The binder, an antibody Fv, covered a surface of mostly strands and a few loops on a PPC domain-containing protein from Bdellovibrionota. All structures and binding outcomes described here were computed from models, and none was measured.

Target sequence: MEWTTVENGDCLIRMNKDQEIMTALTQWAIDNGHSAGSFQAIGALKEAELGYYHLHSQTYDKKVFKDEMELISLHGNLSLVDGKPFVHIHVSLGDAEFKVWGGHLFNGKVAVTCEIFFRPFKANVYREFNPDIGLKHLCFIHNNR

Starting design: VH: QVQLVQSGAEVKKPGSSVKVSCKASGGTLSDDLISWVRQAPGQGLEWMGWIIPDEGNANYAQKFQGRVIITADESSNTAYMELNSLKSEDTAVYYCAKNLQIEEGGIIRQGKFGLDIWGQGTMVTVSS VL: DIVLTQTPLSLPVSLGDQASISCRSSQSLLDSYGNTFLHWYLQKPGQSPKLLIYKVSNRASGVPDRFSGSGSGTDFTLKISRVEAEDLGVYFCSQYLQGGKYTFGAGTKLELK

Structure prediction before any mutation:
Amino acid sequence: MEWTTVENGDCLIRMNKDQEIMTALTQWAIDNGHSAGSFQAIGALKEAELGYYHLHSQTYDKKVFKDEMELISLHGNLSLVDGKPFVHIHVSLGDAEFKVWGGHLFNGKVAVTCEIFFRPFKANVYREFNPDIGLKHLCFIHNNR
Amino acid sequence: QVQLVQSGAEVKKPGSSVKVSCKASGGTLSDDLISWVRQAPGQGLEWMGWIIPDEGNANYAQKFQGRVIITADESSNTAYMELNSLKSEDTAVYYCAKNLQIEEGGIIRQGKFGLDIWGQGTMVTVSS
Amino acid sequence: DIVLTQTPLSLPVSLGDQASISCRSSQSLLDSYGNTFLHWYLQKPGQSPKLLIYKVSNRASGVPDRFSGSGSGTDFTLKISRVEAEDLGVYFCSQYLQGGKYTFGAGTKLELK
């Protein structure tokens, strides 16, 4: 992939065909020393695994898409889990019939390109497991400490 | 099909820890929950907890909260259960188990259809 | 936690008998989508448990049609139309509804008279 930093420290990223979004963004954050921030993107995927989380059972329903899909929207954040960058992303995908499918992104393979905007945060943000919800939720460290 | 092969029997002293492994073969560990269930001699089944291997999230029965750690290593296709501060009451056969997967309308529903694939069990004896 | 109460705890039979095992839940197992995730297992002596029935009434792969499950809400039944020697062992019900936690009944031992 290719990327540039703009004046305010925000980043523009182009992912290429066959890159997997979750692993590529995680490694990119490691290589560039990012520990917190937000993602937005548009593009195209040729494979995606989406999830829907059921609080009552604390498990996912999963659906795999192997058709080429429009990445209409990607929203996510970067935080630390056990001191390491962790990418959390939800997406909306458009199919060839213009139906929209959405959910938690487990993995997504780029079909053509994905154009990604990253805004780094200076805050220390991490996640801890919360047994009441069965997920790792955001926790905050105040910067003046 | 998928088989779960567990590590061998262990004899432990009170206050120590045990770590039991559960390796999947003929399939992947990571596509549904892996549960740990124990059975004391002559007793019923007791659920200890589960892990979602690809998320690393674990959920534990209240009785074991703070003493049990369930982990997974996708690269070795292996799940682990560690039980700390062992007591004689922890003498049991420890099983790992994987849920039945049923696809309904193109959707895989994690964790809901019972425990289909069981490991052979690992006897852990805690004695002084 | 949801408690599952099995009756009887011991069920002596002769081969060829019909057998019926009850599982009662402390609260309804019907979820908001109309599903009930109540399952039955058989553990033969010296073996790991095996799934017999999932989602109240569905036989797992390879389970003979002499096994049937029924029930709703809080009351569930496993029936064996003609007991064979290979059916002897301990039967457990289980559920998965709330908080991501499994619970098991205490078991029913099916044994020869």
């Amino acid at each position: 992939m290719e990327w540039t930093t703009v004046e305010n420290g925000d980043c523009l990223i182009r992912m290429n065909k066959d890159q997997e979004i979750m692993t590529a963004l995680t490694q990119w954050a490691i290589d560039n020393g990012h520990s917190a921030g937000s993602f937005q993107a548009i593009g195209a995927l040729k494979e995606a695994e989406l999830g829907y989380y059921h609080l009552h059972s604390q498990t996912y329903d999963k659906k795999v898409f192997k058709d080429e899909m429009e990445l209409i929207s990607l929203h996510g954040n970067l935080s630390l889990v056990d001191g390491k960058p962790f990418v959390h992303i939800h997406v909306s995908l458009g199919d060839a019939e213009f139906k929209v499918w959405g959910g938690h992104l487990f993995n997504g393979k780029v079909a053509v390109t994905c154009e990604i905007f990253f805004r780094p945060f200076k805050a220390n943000v991490y996640r801890e497991f919360n047994p009441d919800i069965g997920l790792k939720h955001l926790c905050f460290i105040h910067n003046n400490r | 099909q998928v088989q779960l092969v567990q590590s061998g029997a262990e004899v432990k002293k009170p206050g120590s820890s045990v770590k039991v492994s559960c390796k999947a073969s003929g399939g992947t560990l990571s596509d549904d929950l892996i549960s740990w269930v124990r059975q004391a001699p002559g007793q019923g089944l007791e659920w200890m907890g589960w892990i979602i291997p690809d998320e690393g999230n674990a959920n534990y029965a209240q009785k074991f909260q703070g003493r049990v750690i369930i982990t997974a290593d996708e690269s070795s296709n292996t799940a682990y259960m560690e039980l700390n501060s062992l007591k004689s009451e922890d003498t049991a056969v420890y099983y790992c188990a994987k849920n039945l997967q049923i696809e309904e309308g193109g959707i895989i529903r994690q964790g809901k259809f019972g425990l289909d694939i069981w490991g052979q069990g690992t006897m852990v004896t805690v004695s002084s | 936690d949801i408690v599952l109460t099995q009756t009887p705890l011991s069920l002596p039979v002769s081969l060829g008998d019909q057998a019926s095992i009850s599982c009662r839940s402390s609260q309804s197992l019907l979820d908001s989508y109309g599903n009930t995730f109540l399952h039955w297992y058989l553990q033969k002596p010296g073996q790991s448990p095996k799934l017999l029935i999932y989602k109240v009434s569905n036989r797992a792969s390879g389970v003979p049609d002499r096994f049937s499950g029924s029930g709703s809400g809080t009351d569930f039944t496993l029936k064996i139309s003609r007991v064979e020697a290979e059916d002897l062992g301990v039967y457990f019900c289980s559920q998965y509804l709330q908080g991501g936690k499994y619970t098991f009944g205490a078991g029913t031992k099916l044994e020869l008279k």

Residues are numbered sequentially along each chain, without an antibody numbering scheme. Binder residues are marked heavy-chain or light-chain, and all others belong to the target. Each step was compared with the parent, the best design up to that point.

Step 1 made heavy-chain G106L/R109E in CDR-H3. The glycine had grazed target Lys62 and Lys63, and the arginine had formed a salt bridge with Asp61. What the pair produced was weaker predicted binding, and the parent was kept. No reliable pose emerged. Glutamate may have been repelled by Asp61, or leucine may have strained the loop.

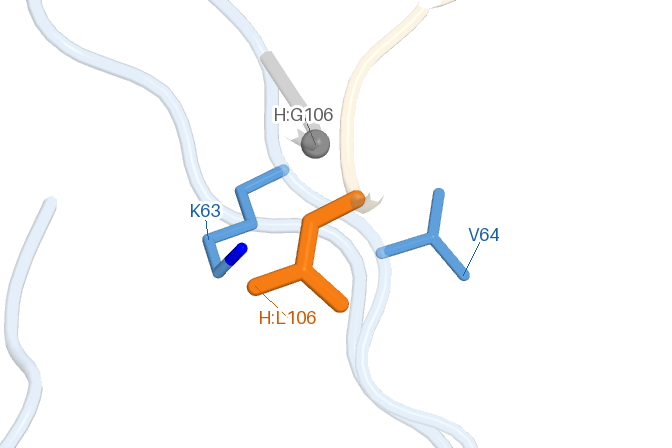
Heavy-chain G106L, laid onto the parent's pose near Lys63 and Val64, with the old side chain gray, the new one orange and target residues blue. Only one of the repeated predictions is pictured each time, with dashes for its possible hydrogen bonds; the text counts only contacts that most of the models share.

Step 2 combined heavy-chain G105E/G106A with light-chain Y33S. Both glycines had brushed target Lys63, the second also Lys62, and the tyrosine had packed against His54. The predicted call was reduced binding, and the edits were dropped. The complex could not be modelled with confidence. Lost loop flexibility and the missing aromatic ring were both plausible causes.

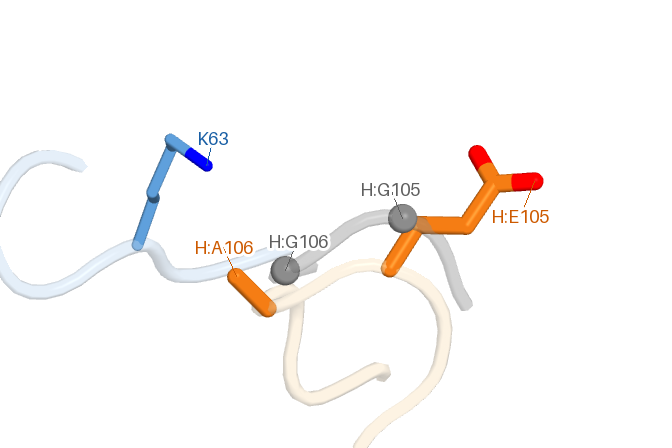
Heavy-chain G105E/G106A near target Lys63.

Step 3 paired heavy-chain R109K, at the salt bridge to target Asp61, with light-chain G99E, where the glycine had shared a backbone hydrogen bond with His56. With these edits, the modelled association seemed to deteriorate, and the parent stayed. The pose was uncertain. Lysine preserved the charge, so suspicion fell more on adding a side chain where the backbone approached the target closely.

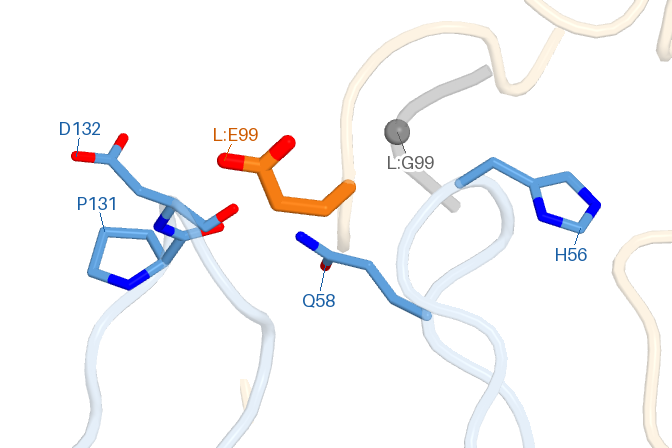
Light-chain G99E with target His56, Gln58, Pro131 and Asp132.

Step 4 introduced heavy-chain N57G/K112P. The asparagine, in CDR-H2, had lightly touched target Phe129 and Gly134 through Lys136, while the lysine, in CDR-H3, had skimmed His54, His56, Ser57, Thr59 and Asp61. The result was tighter predicted binding, and this variant became the parent. The proline packed against Ser57, and the glycine stayed near Phe129. However, heavy-chain Asp54 lost its salt bridge to Lys62, heavy-chain Gln110 left Thr59, and heavy-chain Asp31 approached the like-charged Glu49. The contacts thus explained little, although proline may have stiffened its loop and glycine relieved crowding.

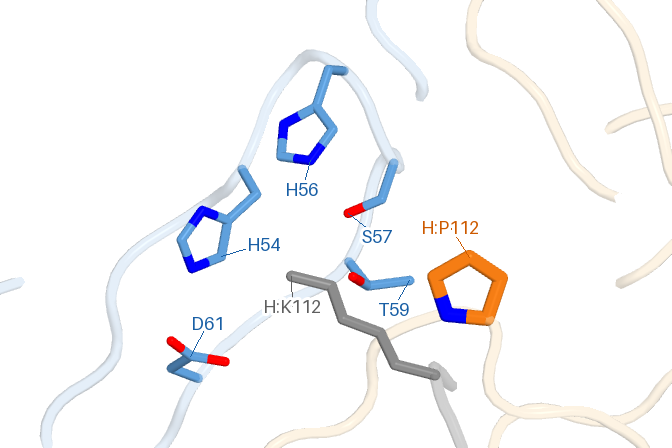
Heavy-chain K112P with target His54, His56, Ser57, Thr59 and Asp61.

Step 5 made heavy-chain L29I/R109K. The leucine had no persistent target contact, and the arginine was still paired with Asp61. The prediction was essentially no effect on binding, so the parent was retained. Isoleucine also stayed off the target, while lysine packed against Asp61 without the salt bridge, suggesting that this bridge was dispensable.

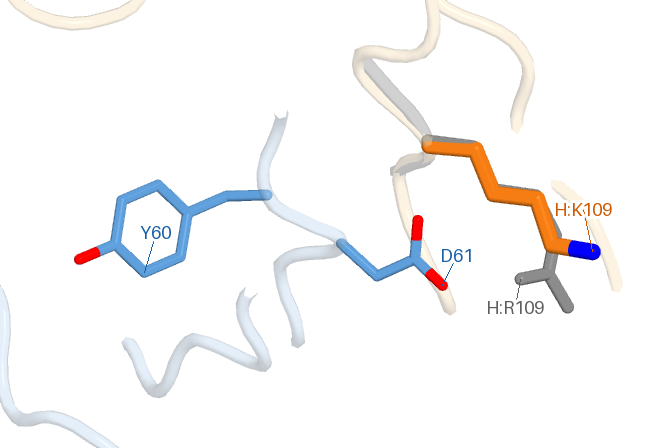
Heavy-chain R109K beside target Tyr60 and Asp61.

Step 6 joined heavy-chain G57N to light-chain Y96N. The glycine had sat lightly against target Phe129, Gly134 and Lys136, and the tyrosine had packed on Ser57 and hydrogen-bonded to its backbone. The modelled association deteriorated sharply, and both edits were discarded. The restored heavy-chain asparagine pressed against Phe129, the light-chain asparagine made no lasting contact, and heavy-chain Gln110 gained a hydrogen bond to the Tyr60 backbone. Crowding near Phe129 or loss of the tyrosine could have been responsible.

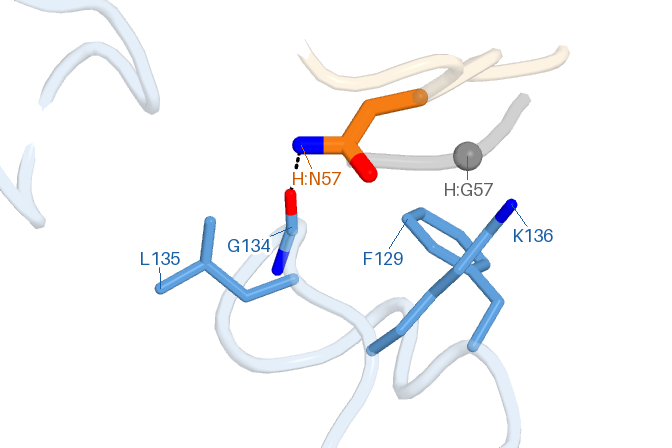
Heavy-chain G57N with target Phe129, Gly134, Leu135 and Lys136.

Step 7 made heavy-chain I52F/R109L, replacing an isoleucine that just reached target Gln58 and the arginine at Asp61. This yielded weaker predicted binding and was not kept. Phenylalanine packed against Tyr60 and Phe106, heavy-chain Asp54 also met Phe106, and leucine lay against Asp61, but heavy-chain Gln110 stopped packing on Tyr60. The ring may have displaced that glutamine, and leucine offered no positive charge to complement the aspartate.

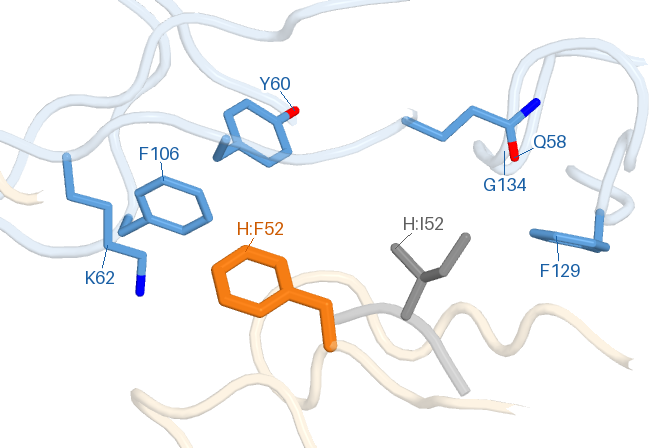
Heavy-chain I52F among target Gln58, Tyr60, Lys62, Phe106, Phe129 and Gly134.

Step 8 combined heavy-chain N59Y with light-chain Q98L. The asparagine had hydrogen-bonded to target Gln58, and the glutamine had grazed His56. The predicted call was little change in binding, and the parent stood. Tyrosine packed against Phe129 and Pro131 and bonded to the Pro131 backbone, while leucine rested on His56. Heavy-chain Asp54 regained its bridge to Lys62 and contacted Phe106. These additions may merely have offset the lost bond to Gln58.

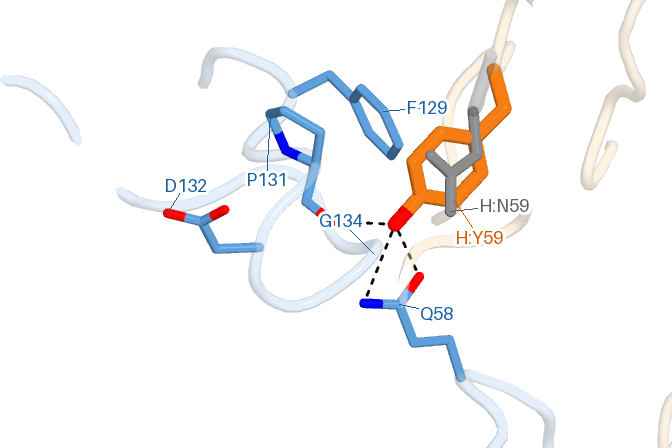
Heavy-chain N59Y with target Gln58, Phe129, Pro131, Asp132 and Gly134.

Step 9 paired heavy-chain I108L with light-chain Y96P. The isoleucine had formed a backbone hydrogen bond with target Lys62, and the tyrosine had engaged Ser57. The modelled association seemed to hold, leaving the parent in place. Leucine kept the backbone bond, proline lost touch with the target, and heavy-chain Gln110 added a bond to the Tyr60 backbone. The tyrosine therefore looked expendable, which pointed tentatively to heavy-chain G57N as the problem in step 6.

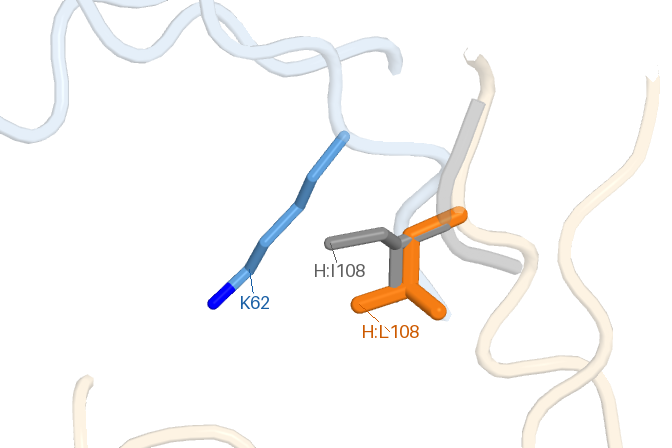
Heavy-chain I108L beside target Lys62.

Step 10 made heavy-chain E55S/Q110I. The glutamate had packed on target Phe86 and hydrogen-bonded to His104 and, backbone to backbone, Lys136. The glutamine had paired its backbone with Tyr60 and packed against Tyr60 and Lys62. The outcome was much weaker predicted binding, and the edits were rejected. No dependable pose remained. Serine was probably too short to replace glutamate, and branched, nonpolar isoleucine may have fitted the target strand poorly.

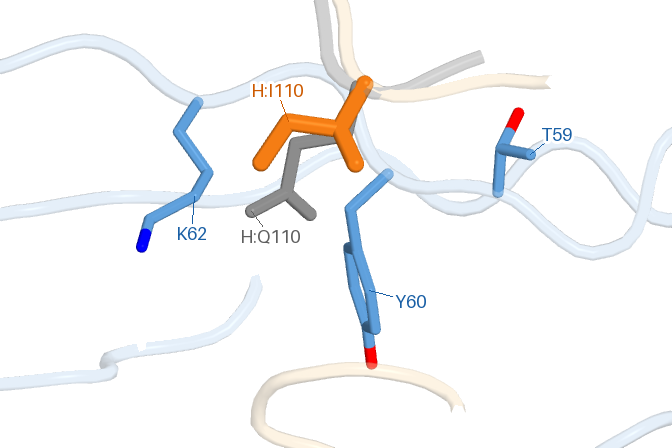
Heavy-chain Q110I with target Thr59, Tyr60 and Lys62.

Step 11 introduced heavy-chain I52V/G106Y, at positions that had only brushed target Gln58 and Lys62 through Val64, respectively. Binding was predicted to fall steeply, and the parent was kept. The binder could not be placed reliably. Leucine, alanine and now tyrosine at heavy-chain position 106 had all accompanied losses, hinting that the loop needed glycine, although none was tested alone.

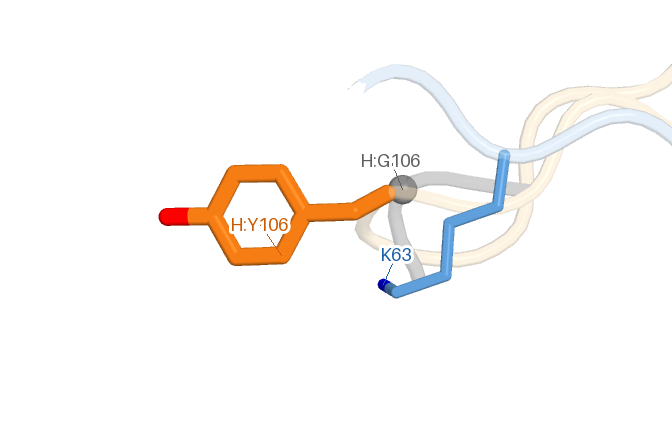
Heavy-chain G106Y near target Lys63.

Step 12 made heavy-chain G57P/N59Y/P112G. The glycine had lain near target Phe129, Gly134 and Lys136, the asparagine had bonded to Gln58, and the proline had packed on Ser57. The modelled association seemed to deteriorate markedly, and nothing was carried forward. The pose was unresolved. Because the tyrosine had been tolerated in step 8, stiffening CDR-H2 or loosening CDR-H3 was the likelier cause.

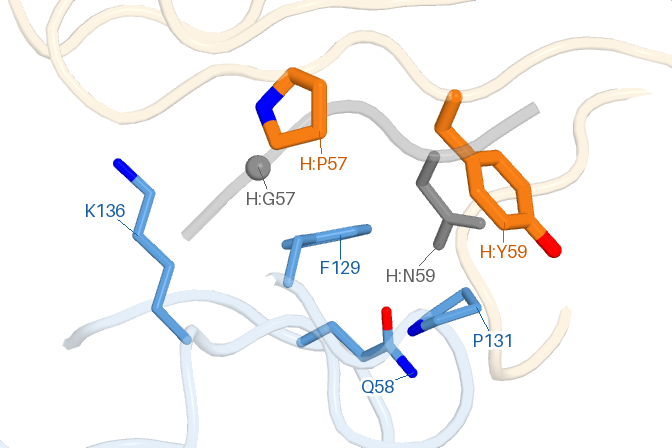
Heavy-chain G57P/N59Y with target Gln58, Phe129, Pro131 and Lys136.

Step 13 combined heavy-chain I108V, at the backbone bond to target Lys62, with light-chain F37Y, where phenylalanine had made no regular contact. The pair produced tighter predicted binding and defined the new parent. Valine preserved the bond, and tyrosine just reached His56 and Ser57. Valine's preference for extended backbones or the added hydroxyl near this polar loop may have helped, but such small contact changes established neither.

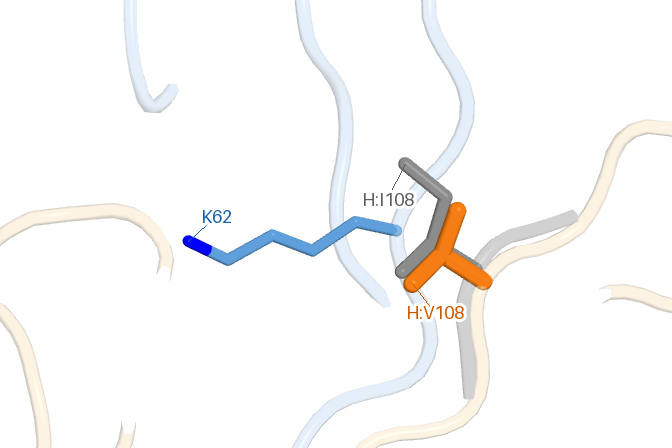
Heavy-chain I108V beside target Lys62.

Step 14 joined heavy-chain D31F/W50F to light-chain Y37K. The aspartate had sat near target Glu49, the tryptophan had skimmed Ser57 and Thr59, and the tyrosine had grazed His56 and Ser57. The predicted call was greatly reduced binding, so the parent stayed. No credible pose was found. Any relief of charge repulsion was apparently outweighed, perhaps because the original aromatic residues supported the binding loops.

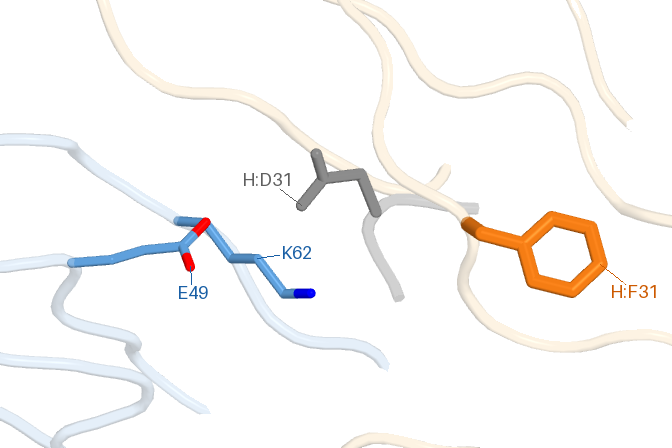
Heavy-chain D31F with target Glu49 and Lys62.

Step 15 combined heavy-chain L33H/R109K with light-chain Y96M. The leucine had only just touched target Thr59, the arginine had bridged to Asp61, and the tyrosine had engaged Ser57. The modelled association seemed to improve, and this variant became the parent. Histidine packed on Thr59 and hydrogen-bonded to the Gln58 backbone, lysine stayed against Asp61 without the bridge, and methionine made no stable contact. Heavy-chain Asp54 gained contacts with Tyr60 and Lys62, and heavy-chain Asn59 bonded to Gln58. Histidine, able to satisfy an exposed backbone group, was a plausible contributor but was not isolated.

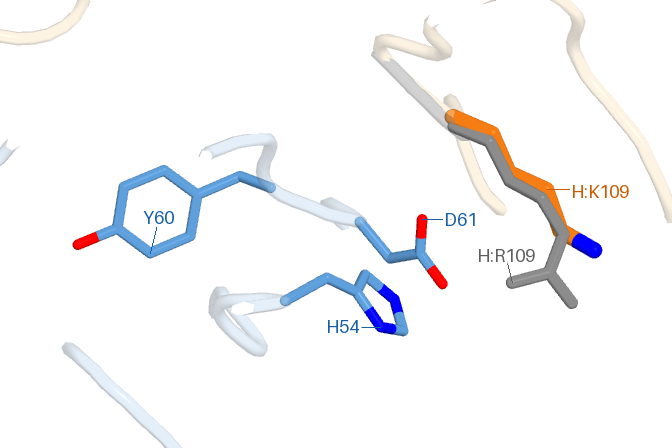
Heavy-chain R109K with target His54, Tyr60 and Asp61.

Step 16 paired heavy-chain D54N/Q110S with light-chain Y33Q. The aspartate had bridged to target Lys62 and packed on Tyr60 and Phe106, the glutamine had packed on Thr59 and Tyr60 and bonded to the Tyr60 backbone, and the tyrosine had rested on His56. Far weaker predicted binding resulted, and the edits were dropped. Asparagine only grazed Lys136, serine kept just the backbone pairing with Tyr60, and the light-chain glutamine disengaged. Heavy-chain Ile52 also left Phe129 and Gly134. Losing charge, reach and aromatic packing together probably loosened the whole site.

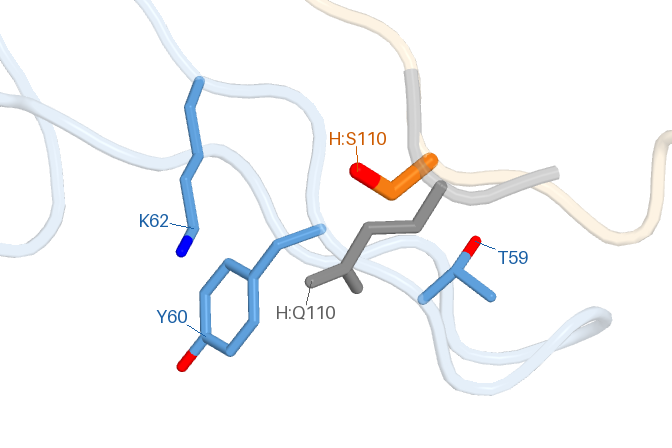
Heavy-chain Q110S with target Thr59, Tyr60 and Lys62.

The best design overall came from step 15 and carried heavy-chain L33H/N57G/I108V/R109K/K112P and light-chain F37Y/Y96M. Its interface was modelled with confidence, and its predicted binding far exceeded that of the starting design.

Final design: VH: QVQLVQSGAEVKKPGSSVKVSCKASGGTLSDDHISWVRQAPGQGLEWMGWIIPDEGGANYAQKFQGRVIITADESSNTAYMELNSLKSEDTAVYYCAKNLQIEEGGIVKQGPFGLDIWGQGTMVTVSS VL: DIVLTQTPLSLPVSLGDQASISCRSSQSLLDSYGNTYLHWYLQKPGQSPKLLIYKVSNRASGVPDRFSGSGSGTDFTLKISRVEAEDLGVYFCSQMLQGGKYTFGAGTKLELK

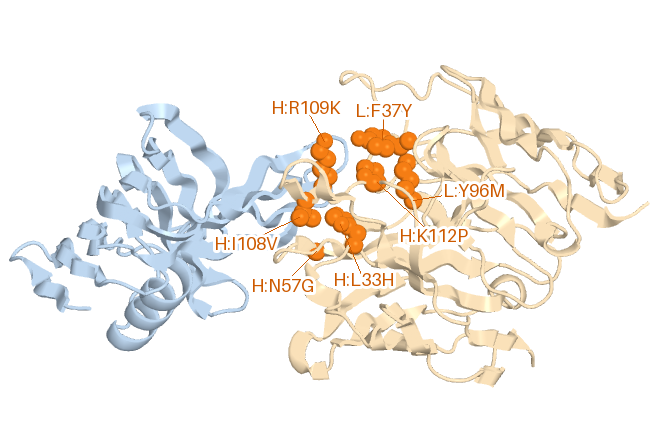
The final complex, with the target pale blue, the binder pale orange and side chains that differ from the start as orange spheres.

The predictions favored a binder that followed the target's backbone from His56 to Lys62, with hydrogen bonds from heavy-chain Val108, Gln110, Gly111 and His33 and light-chain Gly99. Along that stretch, they favored a long polar side chain at heavy-chain 110, a basic one at heavy-chain 109 facing Asp61, proline at heavy-chain 112 against Ser57, and tyrosine at light-chain 33 against His56. In CDR-H2, the preferred set was heavy-chain Asp54 opposite Lys62, Glu55 against Phe86, a medium-sized aliphatic Ile52 and a side-chain-free Gly57 near Phe129, and Asn59 bonded to Gln58. Light-chain position 96 needed no target contact.

Although every edit was tested in combination, the predictions argued against replacing the glycines at heavy-chain 57 and 106 or light-chain 99, removing the positive charge facing Asp61, and shortening heavy-chain Glu55 or Gln110. Extra hydrophobic packing did not by itself ensure better predicted binding.